# Changing an antibody Fv against the Xenorhabdus antirestriction protein

The target was the antirestriction protein from Xenorhabdus: MPNNELIMLDSLALSVVFPDKTPLERLFLGFLLANTASTLCSDYQPEQWTSRQVSELLTYMVPTRAETYSVYLPVTQLTVTLSADAFGLAVTAIVSARIAVPDTQNEEQLS

The starting Fv, with VH and VL each numbered sequentially: VH: QVQLVQSGAEVKKPGASVKVSCKASGYTFLDYNMHWVRQAPGQGLEWMGYIMPFNGRTSYHQNFKDRVTMTRDTSISTAYMELSRLRSDDTAVYYCARGLFFNFPNSALAIWGQGTTVTVSS VL: DIVMSQSPSSLSASVGDRVTITCKSSQSVEHPEFGKSFLAWYQQKPGKSPKLLIYWADKLQSGVPDRFSGSGSGTDFTLTISSLQPEDFATYYCQQSLSGPTFGQGTKLEIK

A model of the two together, with the target as the first chain:
């Protein structure tokens, strides 16, 4: 099982979306993004992601493999179809909301 | 308080099934994987598998995959582990344990339930 | 499965002693890209559930006294208690989580 199902996110894209994080923190965030994508999208396969900047204040990761993704919403128990852009924004937002501390050596933000 | 509370002790005969519950409180149930670990009397710890509460997906250790079913009810923040075709060497304390990190299957086990004793005897 | 071997199986020590417990994995538990060893240490007292002490080989879990420390990487790991206290007499387990989690067989620390 386990960690070989984590995807490799583009380290350059991660540096654009998370510029204030150390390289180790970005790598950990990359695993969380991949895991979250796999959690939301049951047929998700490892793929490359890129960054997109919509404004000076909004930058997020976007998957590149497909134009749309089937995404499970547990609160409503519905599966919806999202564009790659919307899916990427959702995954980035979910992960960003769960991190509270920039230092990965103290994992309080991750629990 | 982050807390995992398990159902009470069970006595079963060989061939029966047991279903242990684990109710989570004090944190977002959907955000962390829930693991099950057992410990036979006087023995060490044996990992059985985990469930992702978010979508219900599971990963089982090969020794249990034919007999274990892990489920959850997100409306009451409760995970379940059911072990079927019980034998005497399934006598153990069964623990639920939450992963340390948000959505990270390789994490250590930070929060443990109090354990549920299951005794299998004829 | 990755086999985790602890030594010693048991040891006796006095309050105030420095204690070391070792754990060896059958293959590396270091994530090749992340560069951390996915190795944890737990304490378990009789009749109680395990308590996480150390994760990623050397990171102290919140609320754990700093007399506990972890070291090592790859395949060879050590848990150290710098000055043993009465409440530290327990069984200690290492655990890898790089793959399907596996535990060491335990080390029982007894009062001398």
């Amino acid at each position: 099982m386990p960690n070989n199902e984590l995807i490799m996110l583009d380290s350059l894209a991660l540096s654009v979306v998370f510029p204030d994080k150390t390289p180790l923190e970005r790598l950990f965030l990359g695993f969380l993004l991949a895991n979250t994508a796999s959690t939301l999208c049951s047929d998700y396969q490892p793929e490359q992601w890129t960054s997109r900047q919509v404004s000076e204040l909004l930058t997020y990761m976007v998957p590149t493999r497909a134009e749309t993704y089937s995404v499970y919403l547990p609160v409503t128990q519905l599966t919806v179809t999202l564009s790659a852009d919307a899916f990427g924004l959702a995954v980035t937002a979910i992960v960003s909301a769960r991190i509270a501390v920039p230092d990965t050596q103290n994992e309080e933000q991750l629990s | 308080q982050v807390q995992l509370v398990q159902s009470g002790a069970e006595v079963k005969k060989p061939g029966a099934s047991v279903k242990v519950s684990c109710k989570a409180s004090g944190y977002t149930f959907l955000d962390y994987n829930m693991h099950w670990v057992r410990q036979a009397p006087g023995q060490g710890l044996e990992w059985m598998g985990y469930i992702m509460p978010f979508n219900g997906r599971t990963s089982y250790h090969q020794n249990f995959k034919d007999r274990v079913t892990m489920t959850r009810d997100t409306s009451i923040s409760t995970a379940y582990m059911e072990l079927s075709r019980l034998r005497s060497d399934d006598t153990a304390v069964y623990y639920c344990a939450r992963g340390l990190f948000f959505n990270f299957p390789n994490s250590a086990l930070a929060i443990w339930g109090q354990g549920t004793t299951v005794t299998v005897s004829s | 499965d990755i086999v985790m071997s602890q030594s010693p199986s048991s040891l006796s020590a006095s309050v105030g002693d420095r204690v070391t417990i070792t754990c060896k994995s059958s293959q590396s538990v270091e994530h090749p890209e992340f560069g951390k060893s996915f190795l944890a240490w737990y304490q378990q007292k009789p009749g109680k559930s395990p308590k996480l002490l150390i994760y990623w080989a050397d990171k102290l879990q919140s609320g754990v006294p700093d007399r506990f420390s972890g070291s090592g990487s790859g395949t060879d790991f050590t848990l150290t208690i710098s000055s043993l206290q009465p409440e530290d007499f327990a069984t200690y387990y290492c655990q890898q989580s790089l793959s399907g989690p596996t535990f060491g067989q335990g080390t029982k620390l007894e009062i001398k």

Every structure and effect described here came from computational prediction, and none was measured.

## CDR-H3 and the VL loops

The first variant changed R to N at VH position 98. Its predicted affinity trailed that of the parent, meaning the best design so far. Neither side chain kept steady contact with the target from this spot at the base of CDR-H3, so direct contacts don't explain the loss. The pose shifted, which may mean that the arginine helped position the loop.

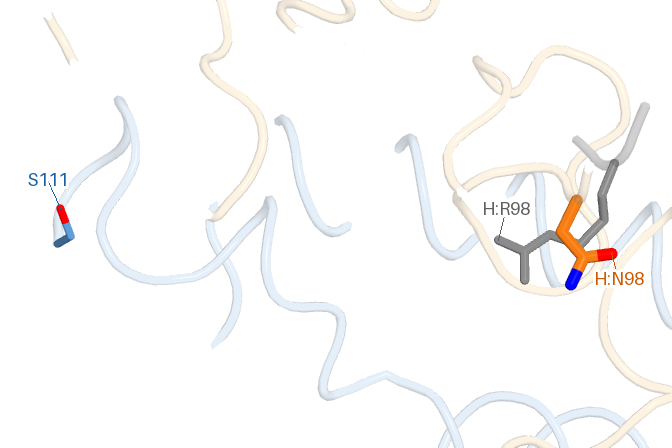
R to N at VH position 98 with target S111, the old side chain in gray, the new one in orange and the target in blue. Throughout, dashed lines are the polar contacts of just the one model drawn; the text follows the consensus of the predictions, so the two can differ.

Next came E to Q at VL position 33, and predicted binding improved. This CDR-L1 residue moved from target M8 to target L6 as the pose adjusted. Glutamine has about the reach of glutamate without the charge, which probably suited these hydrophobic neighbours better. This variant became the parent.

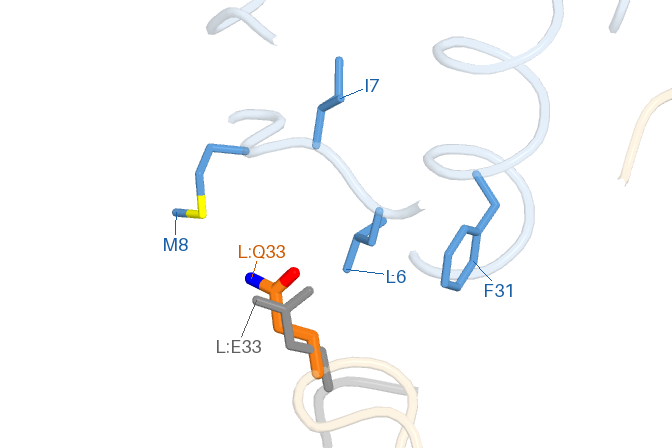
E to Q at VL position 33, with target L6, I7, M8 and F31.

Once F was changed to P at VL position 34, the Fv was expected to grip far more loosely than the parent. The phenylalanine had covered a hydrophobic, helical patch made of target L24, L27, F28 and F31. Proline yielded no reliable pose. It offers much less surface and constrains the backbone, and either could have been responsible.

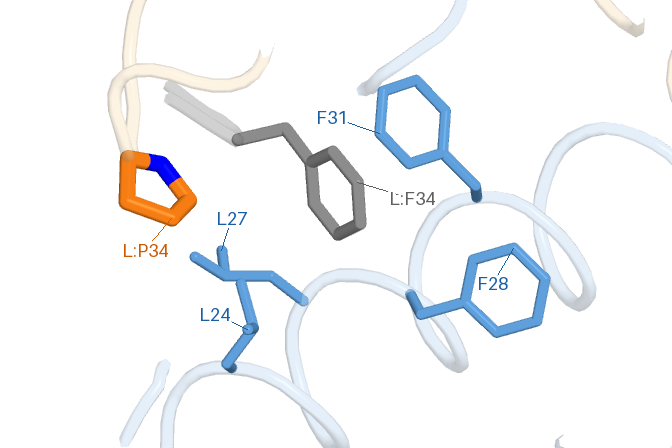
F to P at VL position 34, laid onto the parent's pose, with target L24, L27, F28 and F31.

The computed affinity conferred by F to V at VL position 34, together with S to I at VL position 99, fell far below the parent's. Valine reached only target F31, suggesting that it was too short for the patch. In CDR-L3, the serine had grazed target M1, P2 and N3, while isoleucine found no lasting contact. The pose also moved, and VH M52 came off target T39. Neither change can be blamed alone.

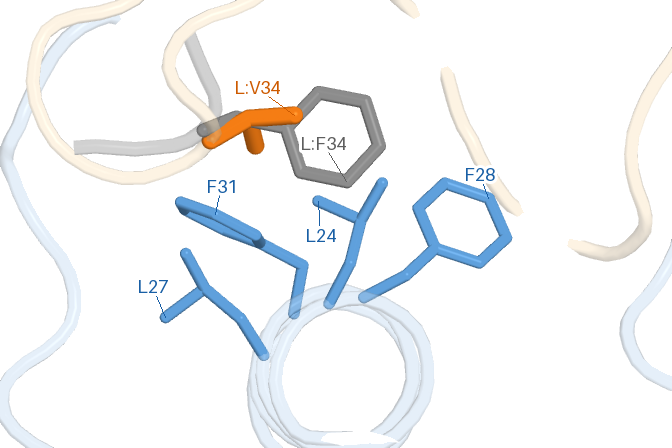
F to V at VL position 34, with target L24, L27, F28 and F31.

## Around CDR-H1 and CDR-H2

With D to N at VH position 31, modelled binding worsened. The CDR-H1 aspartate had formed a salt bridge with target R98. Asparagine still lay against that arginine but offered only a neutral hydrogen bond, so the charge probably mattered. Elsewhere, VH Y50 picked up target P2, and VH N103 lost its hydrogen bond to the backbone of target N35.

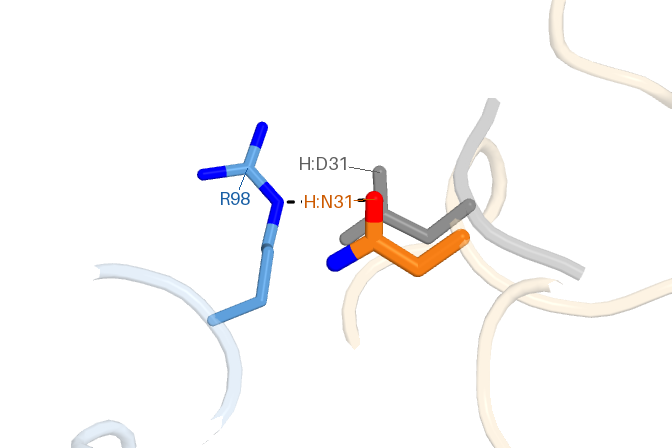
D to N at VH position 31, with target R98.

After R to H at VH position 57 and L to K at VL position 98, the predicted grip was looser than the parent's. The CDR-H2 arginine had hydrogen-bonded to both the backbone and side chain of target S38, whereas the shorter histidine held no steady contact. The VL change reduced a light touch on target P2, N3 and N4 to N4 alone. VH F102 gained target I94 in a shifted pose. The lost hydrogen bonds are a plausible cause, though the changes were not separated.

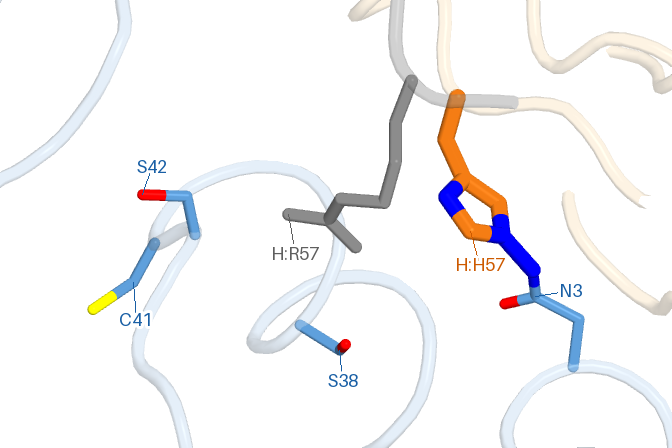
R to H at VH position 57, with target N3, S38, C41 and S42.

The affinity predicted for Y to V at VH position 50 lagged far behind the parent's. The tyrosine had rested against target M1, and with valine the complex could not be placed confidently. A small branched side chain may have left a gap by the target's N-terminus or withdrawn support from neighbouring loops.

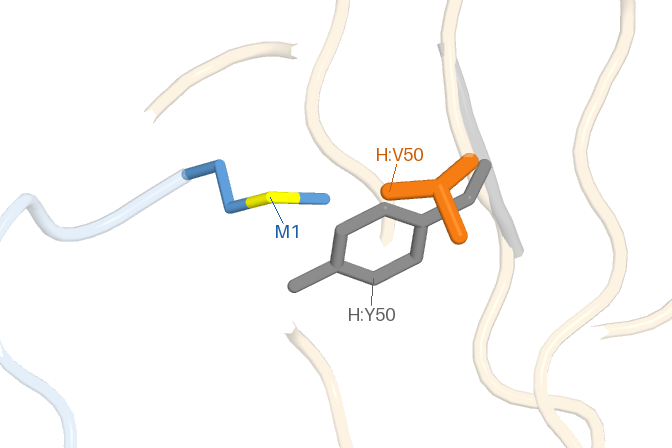
Y to V at VH position 50, laid onto the parent's pose, with target M1.

For F to R at VH position 54, the consequence was weaker predicted binding. The ring had nestled among target T39, L40, Y72 and P74. Arginine kept only T39 and P74 of these and brought a positive charge near target R98, so poorer packing and repulsion probably both contributed. As the pose moved, VH M52 lost its packing against target T39, VH N103 its hydrogen bond to that threonine, and VH R57 its bond to the backbone of target S38.

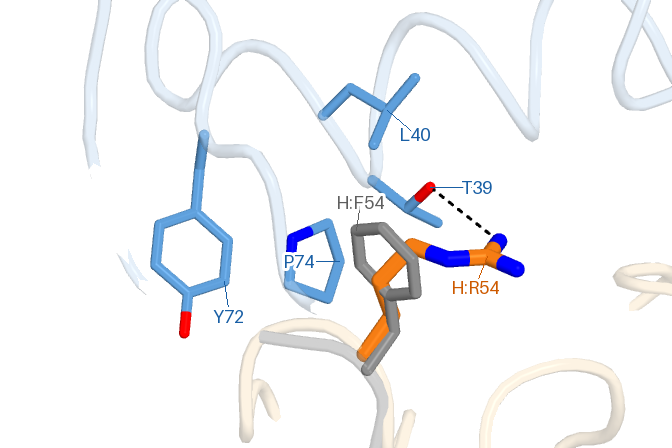
F to R at VH position 54, with target T39, L40, Y72 and P74.

## CDR-L1 and the helical patch

Once F became L at VL position 34, the Fv was predicted to hold the target more tightly than the parent did. Leucine let go of target L24 but kept L27, F28 and F31, so the patch apparently needed hydrophobic reach more than an aromatic ring. Across the interface, VH F102 gained target I94 and V95 and VH P105 gained target P2, while VH D31 lost its packing against target R98. Some of the benefit may therefore have been indirect. This became the parent, with VL Q33 retained.

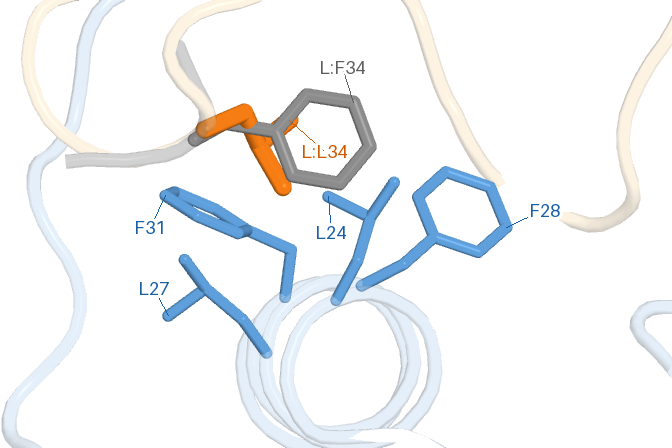
F to L at VL position 34, with target L24, L27, F28 and F31.

The modelled affinity with H to I at VL position 31 was far lower than the new parent's. Isoleucine kept histidine's contact with target F31 and added target L6. However, VL Q33 moved from target L6 to M8 and lost a hydrogen bond to the backbone of target I7, and VH M52 left target T39. The added hydrophobic contact may have come at the price of displacing a useful neighbour.

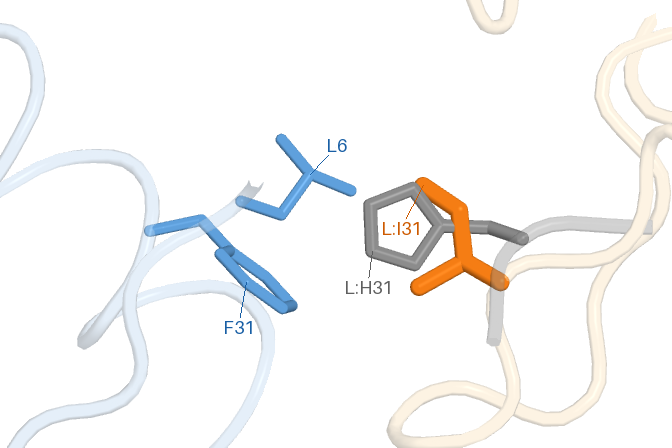
H to I at VL position 31, with target L6 and F31.

## The target helices facing CDR-H2 and CDR-H3

When R to N at VH position 57 was paired with N to H at VH position 103, computed binding declined. VH N57 did not keep the bond to the backbone of target S38. VH N103 had sat against target N35 and hydrogen-bonded to target N35, T36 and T39. Histidine kept the bond from its own backbone to target N35 and the one to T36, but merely leaned on T39. Both changes thinned the polar network, so their shares of the loss are unknown. VH D31 regained its packing against target R98.

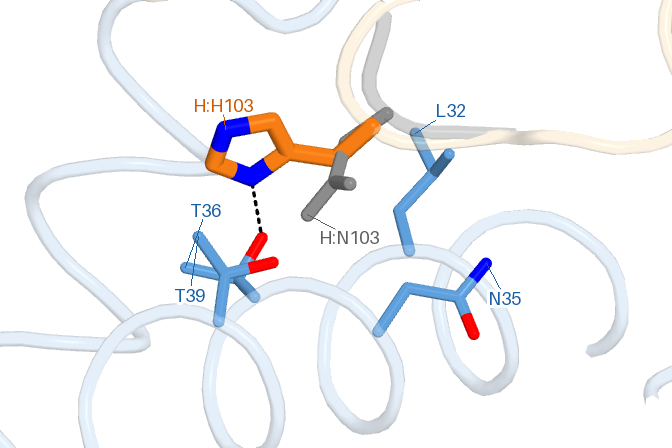
N to H at VH position 103, with target L32, N35, T36 and T39.

After F to E at VH position 102, the expected grip was far looser than the parent's. The ring had lain against target I94, V95 and R98. Glutamate might look like a partner for that arginine, but no dependable pose emerged. Replacing a large nonpolar surface with a charge beside two hydrophobic residues was probably too costly.

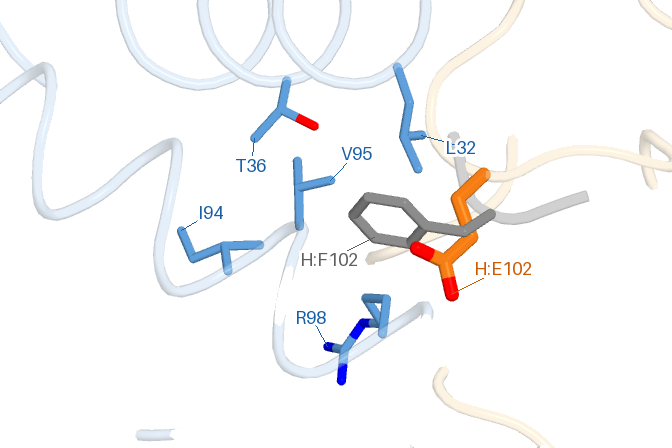
F to E at VH position 102, laid onto the parent's pose, with target L32, T36, I94, V95 and R98.

The predicted affinity conferred by M to N at VH position 52 and G to P at VL position 100 exceeded the parent's. Asparagine replaced methionine's packing against target T39 with a hydrogen bond, a natural match for threonine. Proline brushed target M1, where glycine had made no stable contact, and may have stiffened CDR-L3. VH P105 lost target P2. Either change could account for the gain, and both were carried into the new parent.

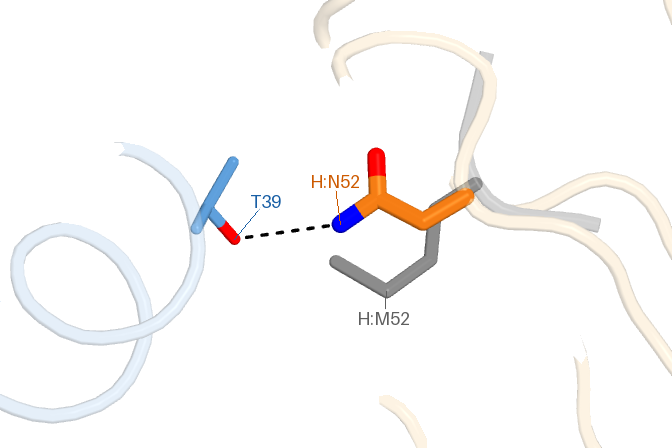
M to N at VH position 52, with target T39.

## Around target F31

The next change was H to F at VL position 31, and predicted binding worsened sharply. The new ring kept target F31 and added target N4 and L6, but VL Q33 again lost its bond to the backbone of target I7. As with isoleucine, extra packing seemed a poor substitute for the arrangement that histidine supported.

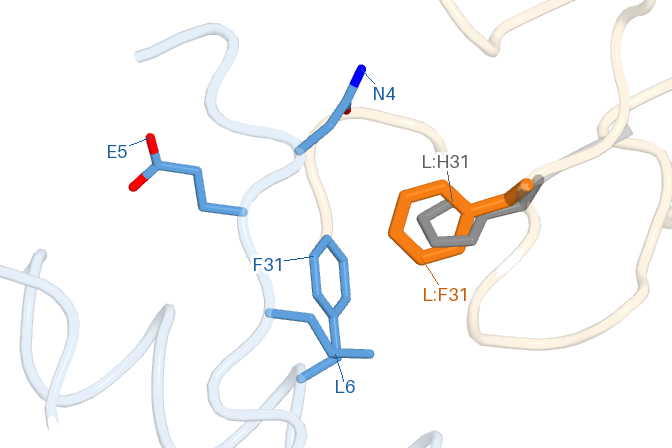
H to F at VL position 31, with target N4, E5, L6 and F31.

With F to L at VH position 104 and H to N at VL position 31 in place, the modelled grip was far weaker than the parent's. Both positions lost target F31. Leucine kept target F28 and L32 and added N35, while asparagine only skimmed target L6. The pose shifted, bringing VH V2, Y27 and R98 to target Q105, but VH F102 left target I94 and VH N103 lost part of its hold on target N35. Uncovering target F31 may have been the problem, though neither change was tested alone.

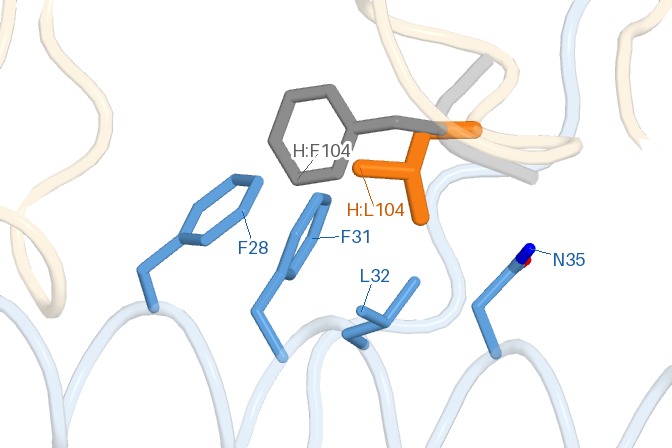
F to L at VH position 104, with target F28, F31, L32 and N35.

## The interface as a whole

The best design combined M to N at VH position 52 with E to Q at VL position 33, F to L at VL position 34 and G to P at VL position 100. It had a confidently modelled interface and was predicted to bind far better than the start.

Its sequence: VH: QVQLVQSGAEVKKPGASVKVSCKASGYTFLDYNMHWVRQAPGQGLEWMGYINPFNGRTSYHQNFKDRVTMTRDTSISTAYMELSRLRSDDTAVYYCARGLFFNFPNSALAIWGQGTTVTVSS VL: DIVMSQSPSSLSASVGDRVTITCKSSQSVEHPQLGKSFLAWYQQKPGKSPKLLIYWADKLQSGVPDRFSGSGSGTDFTLTISSLQPEDFATYYCQQSLSPPTFGQGTKLEIK

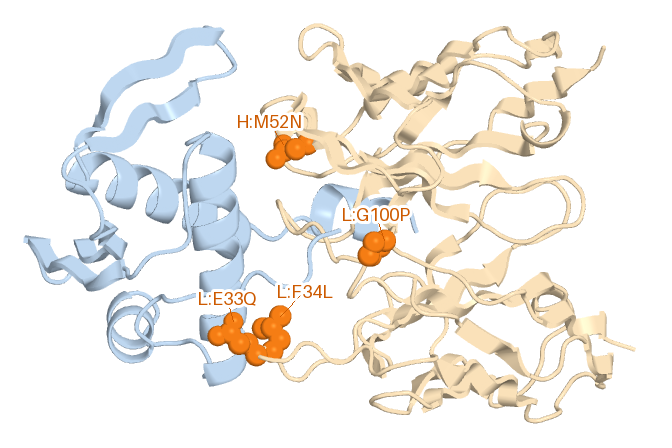
The final complex, with the target in pale blue, the Fv in pale orange and the side chains that differ from the start as orange spheres.

The predictions favored hydrophobic cover for target L27, F28, F31 and L32, supplied by VH F101 and F104 and VL L34 and W56. At VL position 34, leucine did best, ahead of phenylalanine. Nearby, they preferred neutral glutamine at VL position 33 and histidine at VL position 31. They also favored aromatic rings at VH Y50 against target M1, VH F54 against target T39, L40, Y72 and P74, and VH F102 against target I94 and R98.

On the polar side, the favored designs kept the charge of VH D31 opposite target R98, the reach of VH R57 to target S38, and the amide of VH N103 by target N35 and T39. VH N52 added a bond to that threonine, alongside VL P100. Apart from VH D31, these preferences rested on paired changes.

The predictions argued against a charge in place of VH F54 or F102, valine at VH position 50, proline and probably valine at VL position 34, and hydrophobic replacements for VL H31, even ones that added contacts. They also favored keeping VH R98, although it had no steady hold on the target in the starting design.